# Side-chain replacements in a minibinder for endoribonuclease YbeY

The target was endoribonuclease YbeY from Clostridia.

Target sequence: MFFHNLKIEGEGKVNYKKIARAVYKELKQKAKLKAEVVLVNEEEIKKLNAENRNVDKVTDVLSFPALDGIRNKILDPKDYPYELDGDRLFVGSVALCLEQAKRQADELGHSTEREYVYLVIHGLLHLFGFDHMTDEDKKEMRSHEKSILKRLKIEEEE

Starting binder sequence: MPLVAVAAKDIKIAEAIARAIGGEVPPPEELPLAKPIRFPLARNGKGELVLITVYFFVEPDDELRKKARQTVKQLIEELKREQ

The two are predicted to dock like this:
Amino acid sequence: MFFHNLKIEGEGKVNYKKIARAVYKELKQKAKLKAEVVLVNEEEIKKLNAENRNVDKVTDVLSFPALDGIRNKILDPKDYPYELDGDRLFVGSVALCLEQAKRQADELGHSTEREYVYLVIHGLLHLFGFDHMTDEDKKEMRSHEKSILKRLKIEEEE
Amino acid sequence: MPLVAVAAKDIKIAEAIARAIGGEVPPPEELPLAKPIRFPLARNGKGELVLITVYFFVEPDDELRKKARQTVKQLIEELKREQ
């Protein structure tokens, strides 16, 4: 195996391979990694949000990291021997509400697919330990989002 | 106090996992001490989302983590086949 990558097992009509490559390169990962994107309806995402002690409103994306404390780390599967799924280190799941994504795309005046790509990137960065708890964290995460979108040649909203 | 705690969306699922790995379903107010194992989201035979997390009150050894992971993976496959 001369090339390792991030594999996204994802639902919907999205080029996950392209997104995965962009995120993988951005975060300078080296290992065989796996993430999952699951499409959920508004009722399901509300339940997931409530059950995980978040706000009880419908949201567009939720992330379920499998690993803690990995922000800015280059992951080594030897450090996580029991978190492997086959030959890939599982980093977590992203739940995405298509209905909310469509409404946000309409409001922002761009395609549903562009909004969907942004939300997947956002969710994946959460799986890799990024957040917006402080202004510095928010700035760092947004910088990665912008860089990844640029790698994908997608227009940004200001 | 049990060495292993299991939390799942469905209490019956949590109890089944606990029995299989020799743990218990804790009272809701108890806090786990060690990192959980989070599993991929799955849907059961009725199409309902299942979120399963295994918590530990003490740092589990390698064999306990392996057993817990294998048990939950098997249970998830059984849930997918129901219906």
């Amino acid at each position: 195996m001369f090339f390792h990558n991030l594999k996204i097992e994802g639902e919907g009509k999205v080029n996950y391979k392209k997104i995965a490559r962009a995120v993988y390169k951005e975060l300078k990962q080296k290992a065989k990694l796996k993430a999952e994107v699951v499409l959920v309806n508004e009722e399901e995402i509300k339940k997931l949000n409530a059950e995980n002690r978040n706000v009880d409103k419908v949201t567009d994306v939720l992330s379920f990291p499998a690993l803690d404390g990995i922000r800015n780390k280059i992951l080594d599967p030897k450090d996580y021997p029991y978190e492997l799924d086959g030959d890939r280190l599982f980093v977590g799941s992203v739940a995405l509400c298509l209905e909310q994504a469509k409404r946000q795309a309409d409001e922002l005046g761009h395609s549903t697919e562009r909004e969907y790509v942004y939300l997947v990137i956002h969710g994946l960065l959460h799986l890799f330990g990024f957040d917006h708890m402080t202004d510095e964290d928010k700035k760092e995460m947004r910088s990665h989002e912008k860089s990844i979108l640029k790698r994908l040649k997608i227009e940004e909203e200001e | 106090m049990p060495l292993v705690a299991v939390a799942a969306k469905d209490i019956k699922i949590a109890e089944a996992i606990a029995r299989a790995i020799g743990g218990e379903v804790p009272p809701p107010e108890e806090l786990p001490l060690a990192k959980p194992i989070r599993f991929p989201l799955a849907r059961n035979g009725k199409g309902e989302l299942v979120l399963i997390t295994v918590y530990f009150f003490v740092e589990p050894d390698d064999e306990l983590r392996k057993k817990a992971r294998q048990t939950v993976k098997q249970l998830i496959e059984e849930l997918k086949r129901e219906q």

All structures and binding effects described here were computed, not measured.

Step 1. According to the prediction, the binder variant carrying R38M, L41Y and G47P bound the target worse than the starting design. Binder R38 had hydrogen-bonded to the backbone of target P65, and binder L41 had rested against target V38, F64 and S93, while G47 only grazed the target. The variant could not be placed reliably, and the three effects could not be separated.

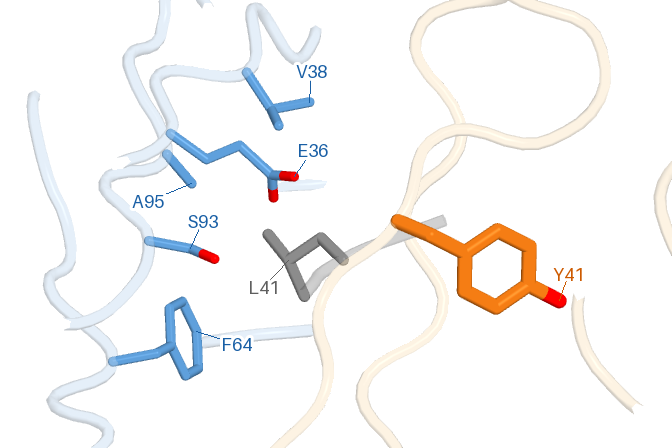
L41Y is overlaid on the earlier pose near target E36, V38, F64 and S93, with the old side chain gray, the new one orange and target residues blue. In every panel, a dashed line is a polar contact in that particular model; the text counts only contacts that most of the models share.

Step 2. K35F, R43L and D62I together made predicted binding weaker. Binder R43 had formed a salt bridge with target E44 and a hydrogen bond to the backbone of target L39, and binder D62 had hydrogen-bonded to target Y82. Hydrocarbon side chains can make none of these bonds, a plausible explanation, although no dependable structure emerged.

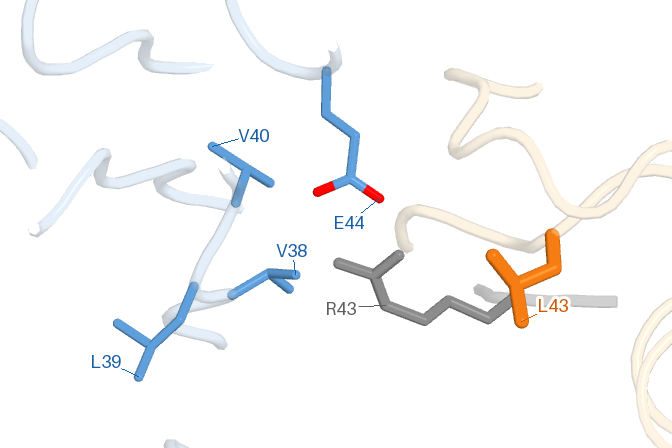
R43L is shown with target V38, L39, V40 and E44.

Step 3. In the model, D62N likely left complex formation unaffected, and it was not adopted. Asparagine resembles aspartate in size and can still form hydrogen bonds, but the pose was too uncertain to show whether it reached target Y82.

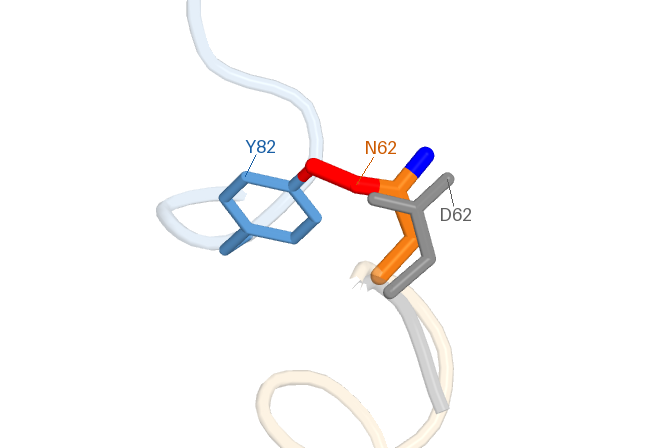
D62N is shown with target Y82.

Step 4. With P40V and K73I, the binder was predicted to bind more weakly than the starting design. P40, in binder strand 3, had lain against target F90, and K73, in binder helix 2, had paired with target D85. Either loss could have mattered; the new contacts could not be established.

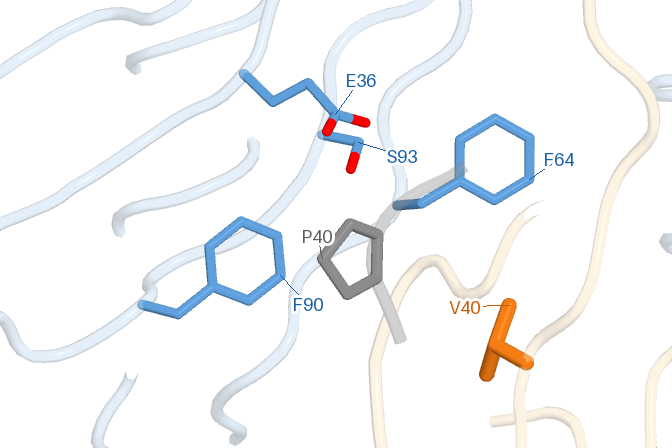
P40V is overlaid on the earlier pose near target E36, F64, F90 and S93.

Step 5. Per the model, D62N with K66I probably did not alter affinity, and the pair was not kept. Both original side chains had leaned on target Y82, whereas binder N62 only brushed it and I66 found no steady partner. Those contacts therefore seemed dispensable in this design.

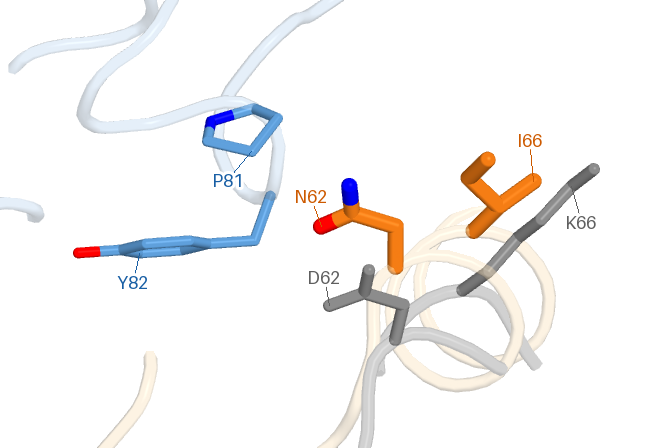
D62N and K66I are shown with target P81 and Y82.

Step 6. Computed binding after L41Y alone was weaker. The leucine had occupied a largely nonpolar patch formed by target V38, F64 and S93, with its backbone hydrogen-bonded to target E36. Tyrosine may have been too bulky or polar there, though no reliable pose was available to confirm this.

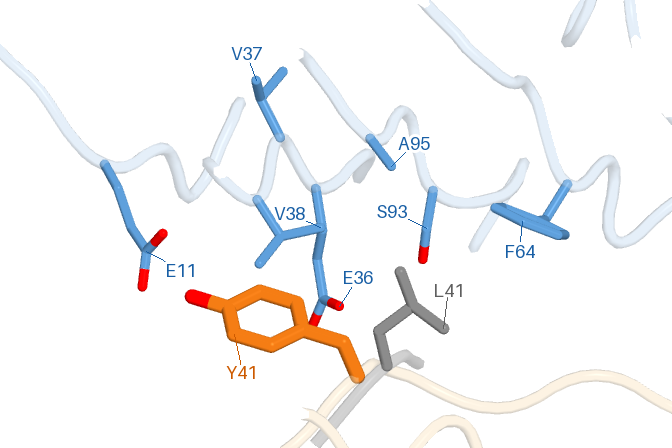
L41Y is shown with target residues including E36, V38, F64 and S93.

Step 7. The variant with R38Q and R43A was predicted to bind worse than the starting design. Both arginines had donated hydrogen bonds to the target backbone. The variant's placement was uncertain, but removing two positive charges plausibly cost attraction to this acidic surface.

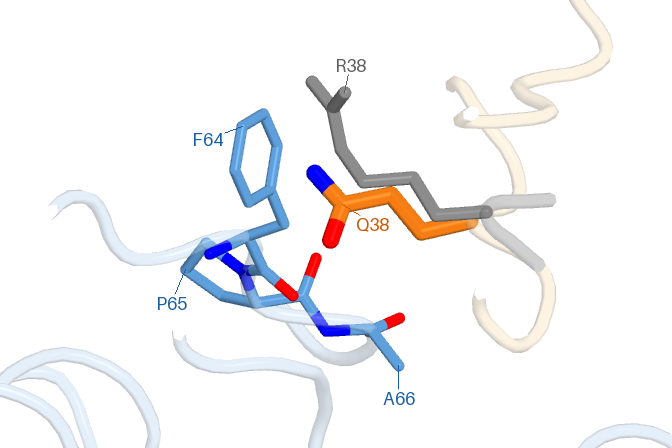
R38Q is overlaid on the earlier pose near target F64, P65 and A66.

Step 8. P36E, P40Y and K73R made predicted binding much stronger, and all three were carried forward. Binder Y40 hydrogen-bonded to target E83, and binder R73 to the backbone of target L84, replacing the lysine's salt bridge. The pose shifted: binder R38 gained bonds to target A66 and D68, and binder F39 settled against target F64, while binder L41 and R69 each lost a hydrogen bond. The gains apparently outweighed these losses and the like charges of binder E36 and target D68, but no single replacement could be credited.

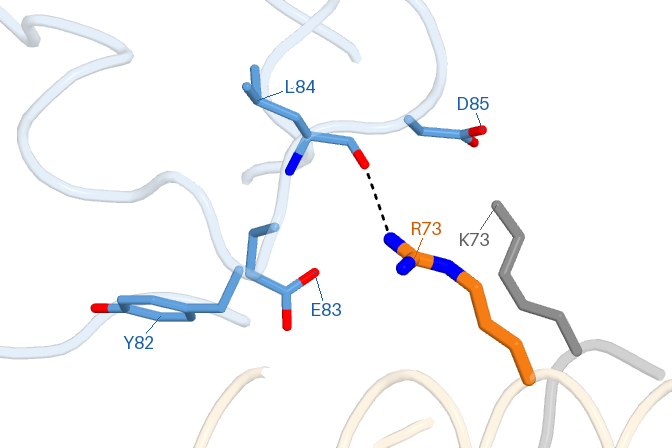
K73R is shown with target Y82, E83, L84 and D85.

Step 9. By computation, R38K with K66I likely favored complex formation, and this variant became the best design so far. Binder K38 kept the salt bridge to target D68, hydrogen-bonded to the target backbone at P65 as well as A66, and lay against A66. Binder I66 covered target P81 in addition to Y82. Isoleucine had made no steady contact in step 5, so its fit may have depended on the shifted pose.

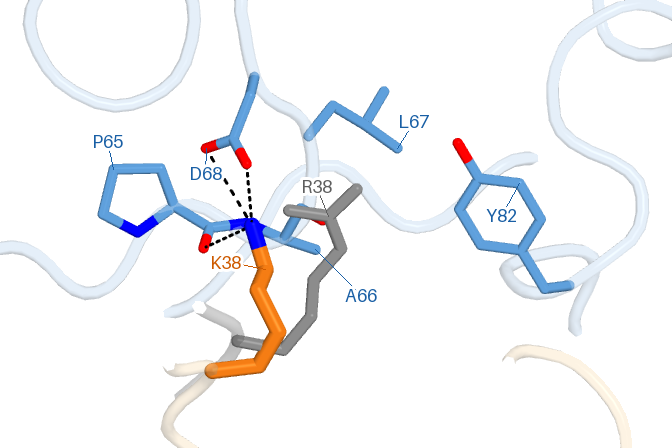
R38K is shown with target P65, A66, L67, D68 and Y82.

Step 10. K38R, Y40S and I66K were evaluated together, and this binder was expected to bind far more weakly than the best design so far. Binder R38 lost the bond to target P65 despite gaining a salt bridge to target E83, binder K66 scarcely reached target Y82, and S40 made no lasting contact. The loss seemed larger than undoing step 9 would explain, suggesting that the tyrosine mattered too.

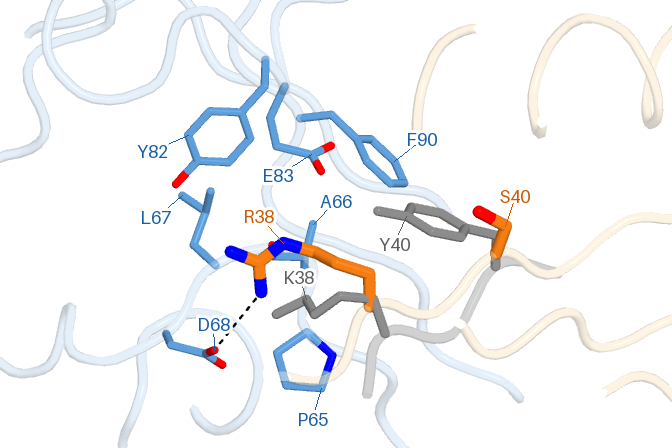
K38R and Y40S are shown with target residues including P65, D68, E83 and F90.

Step 11. The model indicated that E36D probably did not change affinity, so the binder kept E36. The shorter side chain still left a negative charge near target D68. Binder K38 lost its hydrogen bond to target A66 without evident cost.

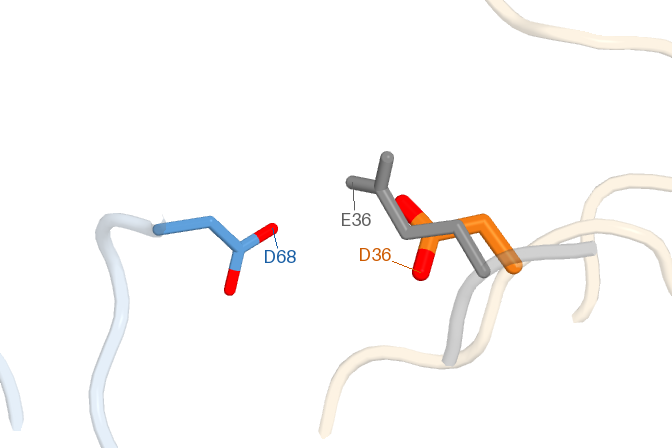
E36D is shown with target D68.

Step 12. Predicted binding after A18S was stronger, and the replacement was kept. Neither alanine nor serine at this site in binder strand 2 steadily touched the target. Elsewhere, binder I11 gained a backbone hydrogen bond to target K47 and packing against target K47 and L48, while binder R43 lost its salt bridge to target E44. The effect was presumably indirect, and the contacts did not reveal how it arose.

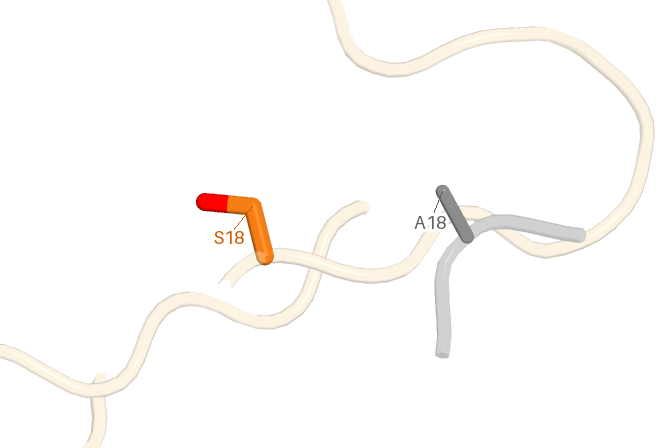
A18S is shown with the old binder overlaid on the new pose and no target residue near enough to draw.

Step 13. According to the prediction, the K38R variant bound worse than the best design so far. Arginine retained the bonds to target A66 and D68, but not the hydrogen bond to target P65 or the packing against A66. Binder K9 also lost a salt bridge to target E51, although binder R43 regained one. Since the charge was unchanged, lysine's smaller tip probably suited this target loop better.

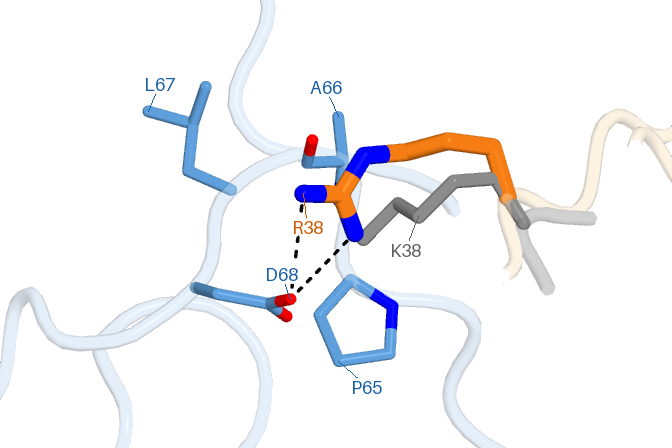
K38R is shown with target P65, A66, L67 and D68.

Step 14. L49V and R69Y made modelled binding much weaker. In binder strand 4, the shorter valine touched target V40 and E44 but no longer L48. In helix 2, tyrosine gave up the arginine's salt bridge to target E83 for only glancing contacts. Binder K38 and D62 also lost contacts, and the share of each replacement remained unknown.

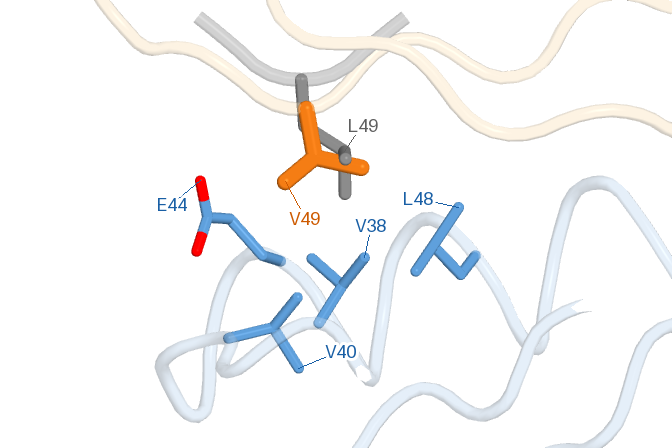
L49V is shown with target V38, V40, E44 and L48.

Step 15. L41S, L49Q and D62Y were computed as likely to disfavor complex formation strongly. Binder L41 had sat against target V38, F64 and S93, binder L49 against target E44 and L48, and binder D62 against target P81 and Y82. No trustworthy pose resulted, but making both leucines polar plausibly removed much of the hydrophobic contact.

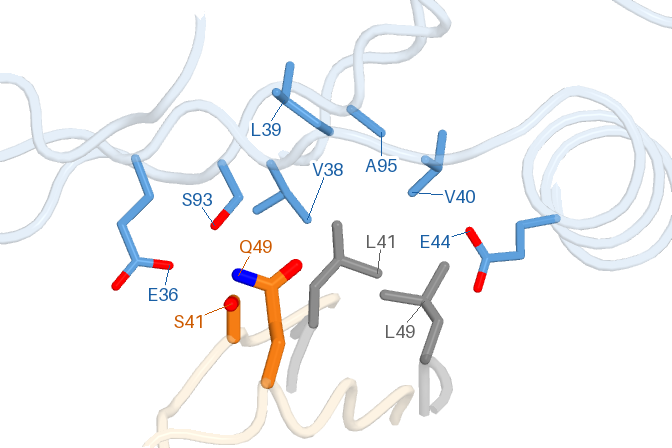
L41S and L49Q are shown with target residues including V38, V40, E44 and S93.

Step 16. Evaluated with K38L and L51V, the binder was predicted to bind far more weakly than the best design so far. Lacking an amino group, binder L38 lost all of the lysine's bonds to target P65, A66 and D68. Binder L51 had rested on target L48 and E51, whereas valine merely skimmed L48. Both losses may have contributed.

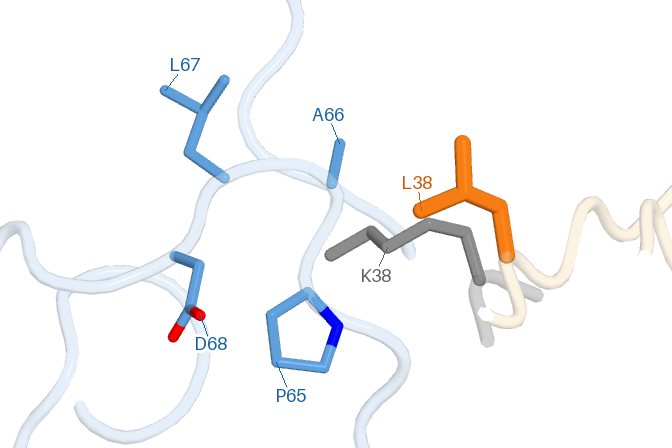
K38L is shown with target P65, A66, L67 and D68.

Step 17. Expected binding after F39Y and Y40W was much weaker. Binder Y39 kept contact with target F64 but not N52. Binder W40 hardly met target E83, whereas Y40 had hydrogen-bonded to it and lain against target F90. Binder K9 and I11 lost bonds as well, suggesting that one or both larger side chains unsettled the fit.

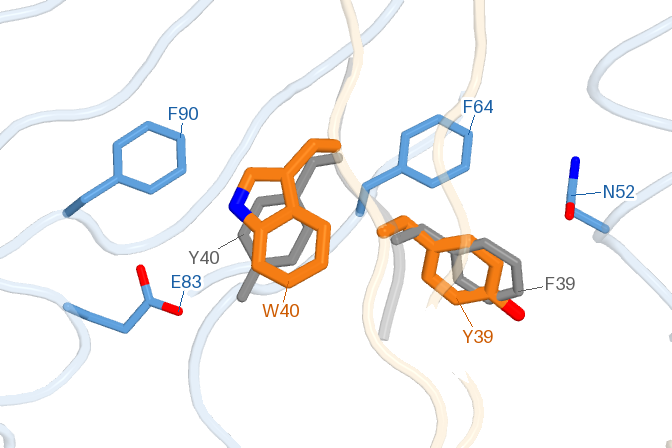
F39Y and Y40W are shown with target N52, F64, E83 and F90.

The best design overall came from step 12. It carried A18S, P36E, R38K, P40Y, K66I and K73R, had a confidently modelled interface, and was predicted to bind far better than the starting design.

Final binder sequence: MPLVAVAAKDIKIAEAISRAIGGEVPPPEELPLAKEIKFYLARNGKGELVLITVYFFVEPDDELRIKARQTVRQLIEELKREQ

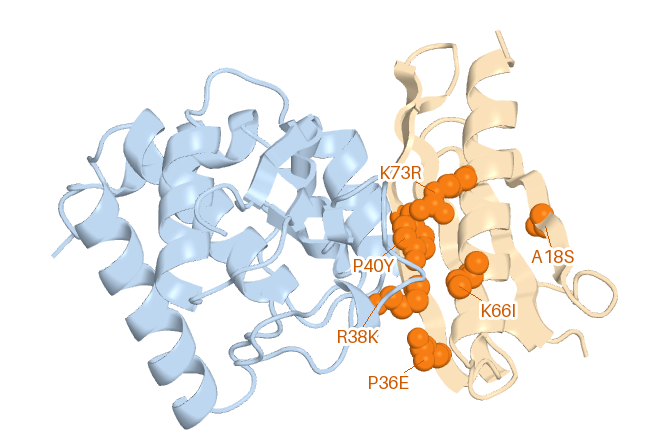
The final complex is shown with the target pale blue, the binder pale orange and the side chains that differ from the start as orange spheres.

The predictions favored an interface centered on binder strand 3: lysine at 38 for the target loop at P65, A66 and D68, phenylalanine at 39 against target N52 and F64, tyrosine at 40 for target E83 and F90, and leucine at 41 on target V38 and F64. Nearby, binder R43 engaged target E11 and the L39 backbone, and binder leucines 49 and 51 covered target L48. In helix 2, the favored design set nonpolar I66 against target P81 and Y82, with arginines 69 and 73 reaching target E83 and the L84 backbone. Binder S18 appeared to help indirectly.

The predictions argued against tyrosine at binder position 41 and, in the final pose, arginine at 38, each tested alone. They also disfavored removing the binder's positive charges at 38, 43 and 69, shortening its interface leucines or making them polar, and enlarging its aromatic pair, although these lessons rested on combined replacements.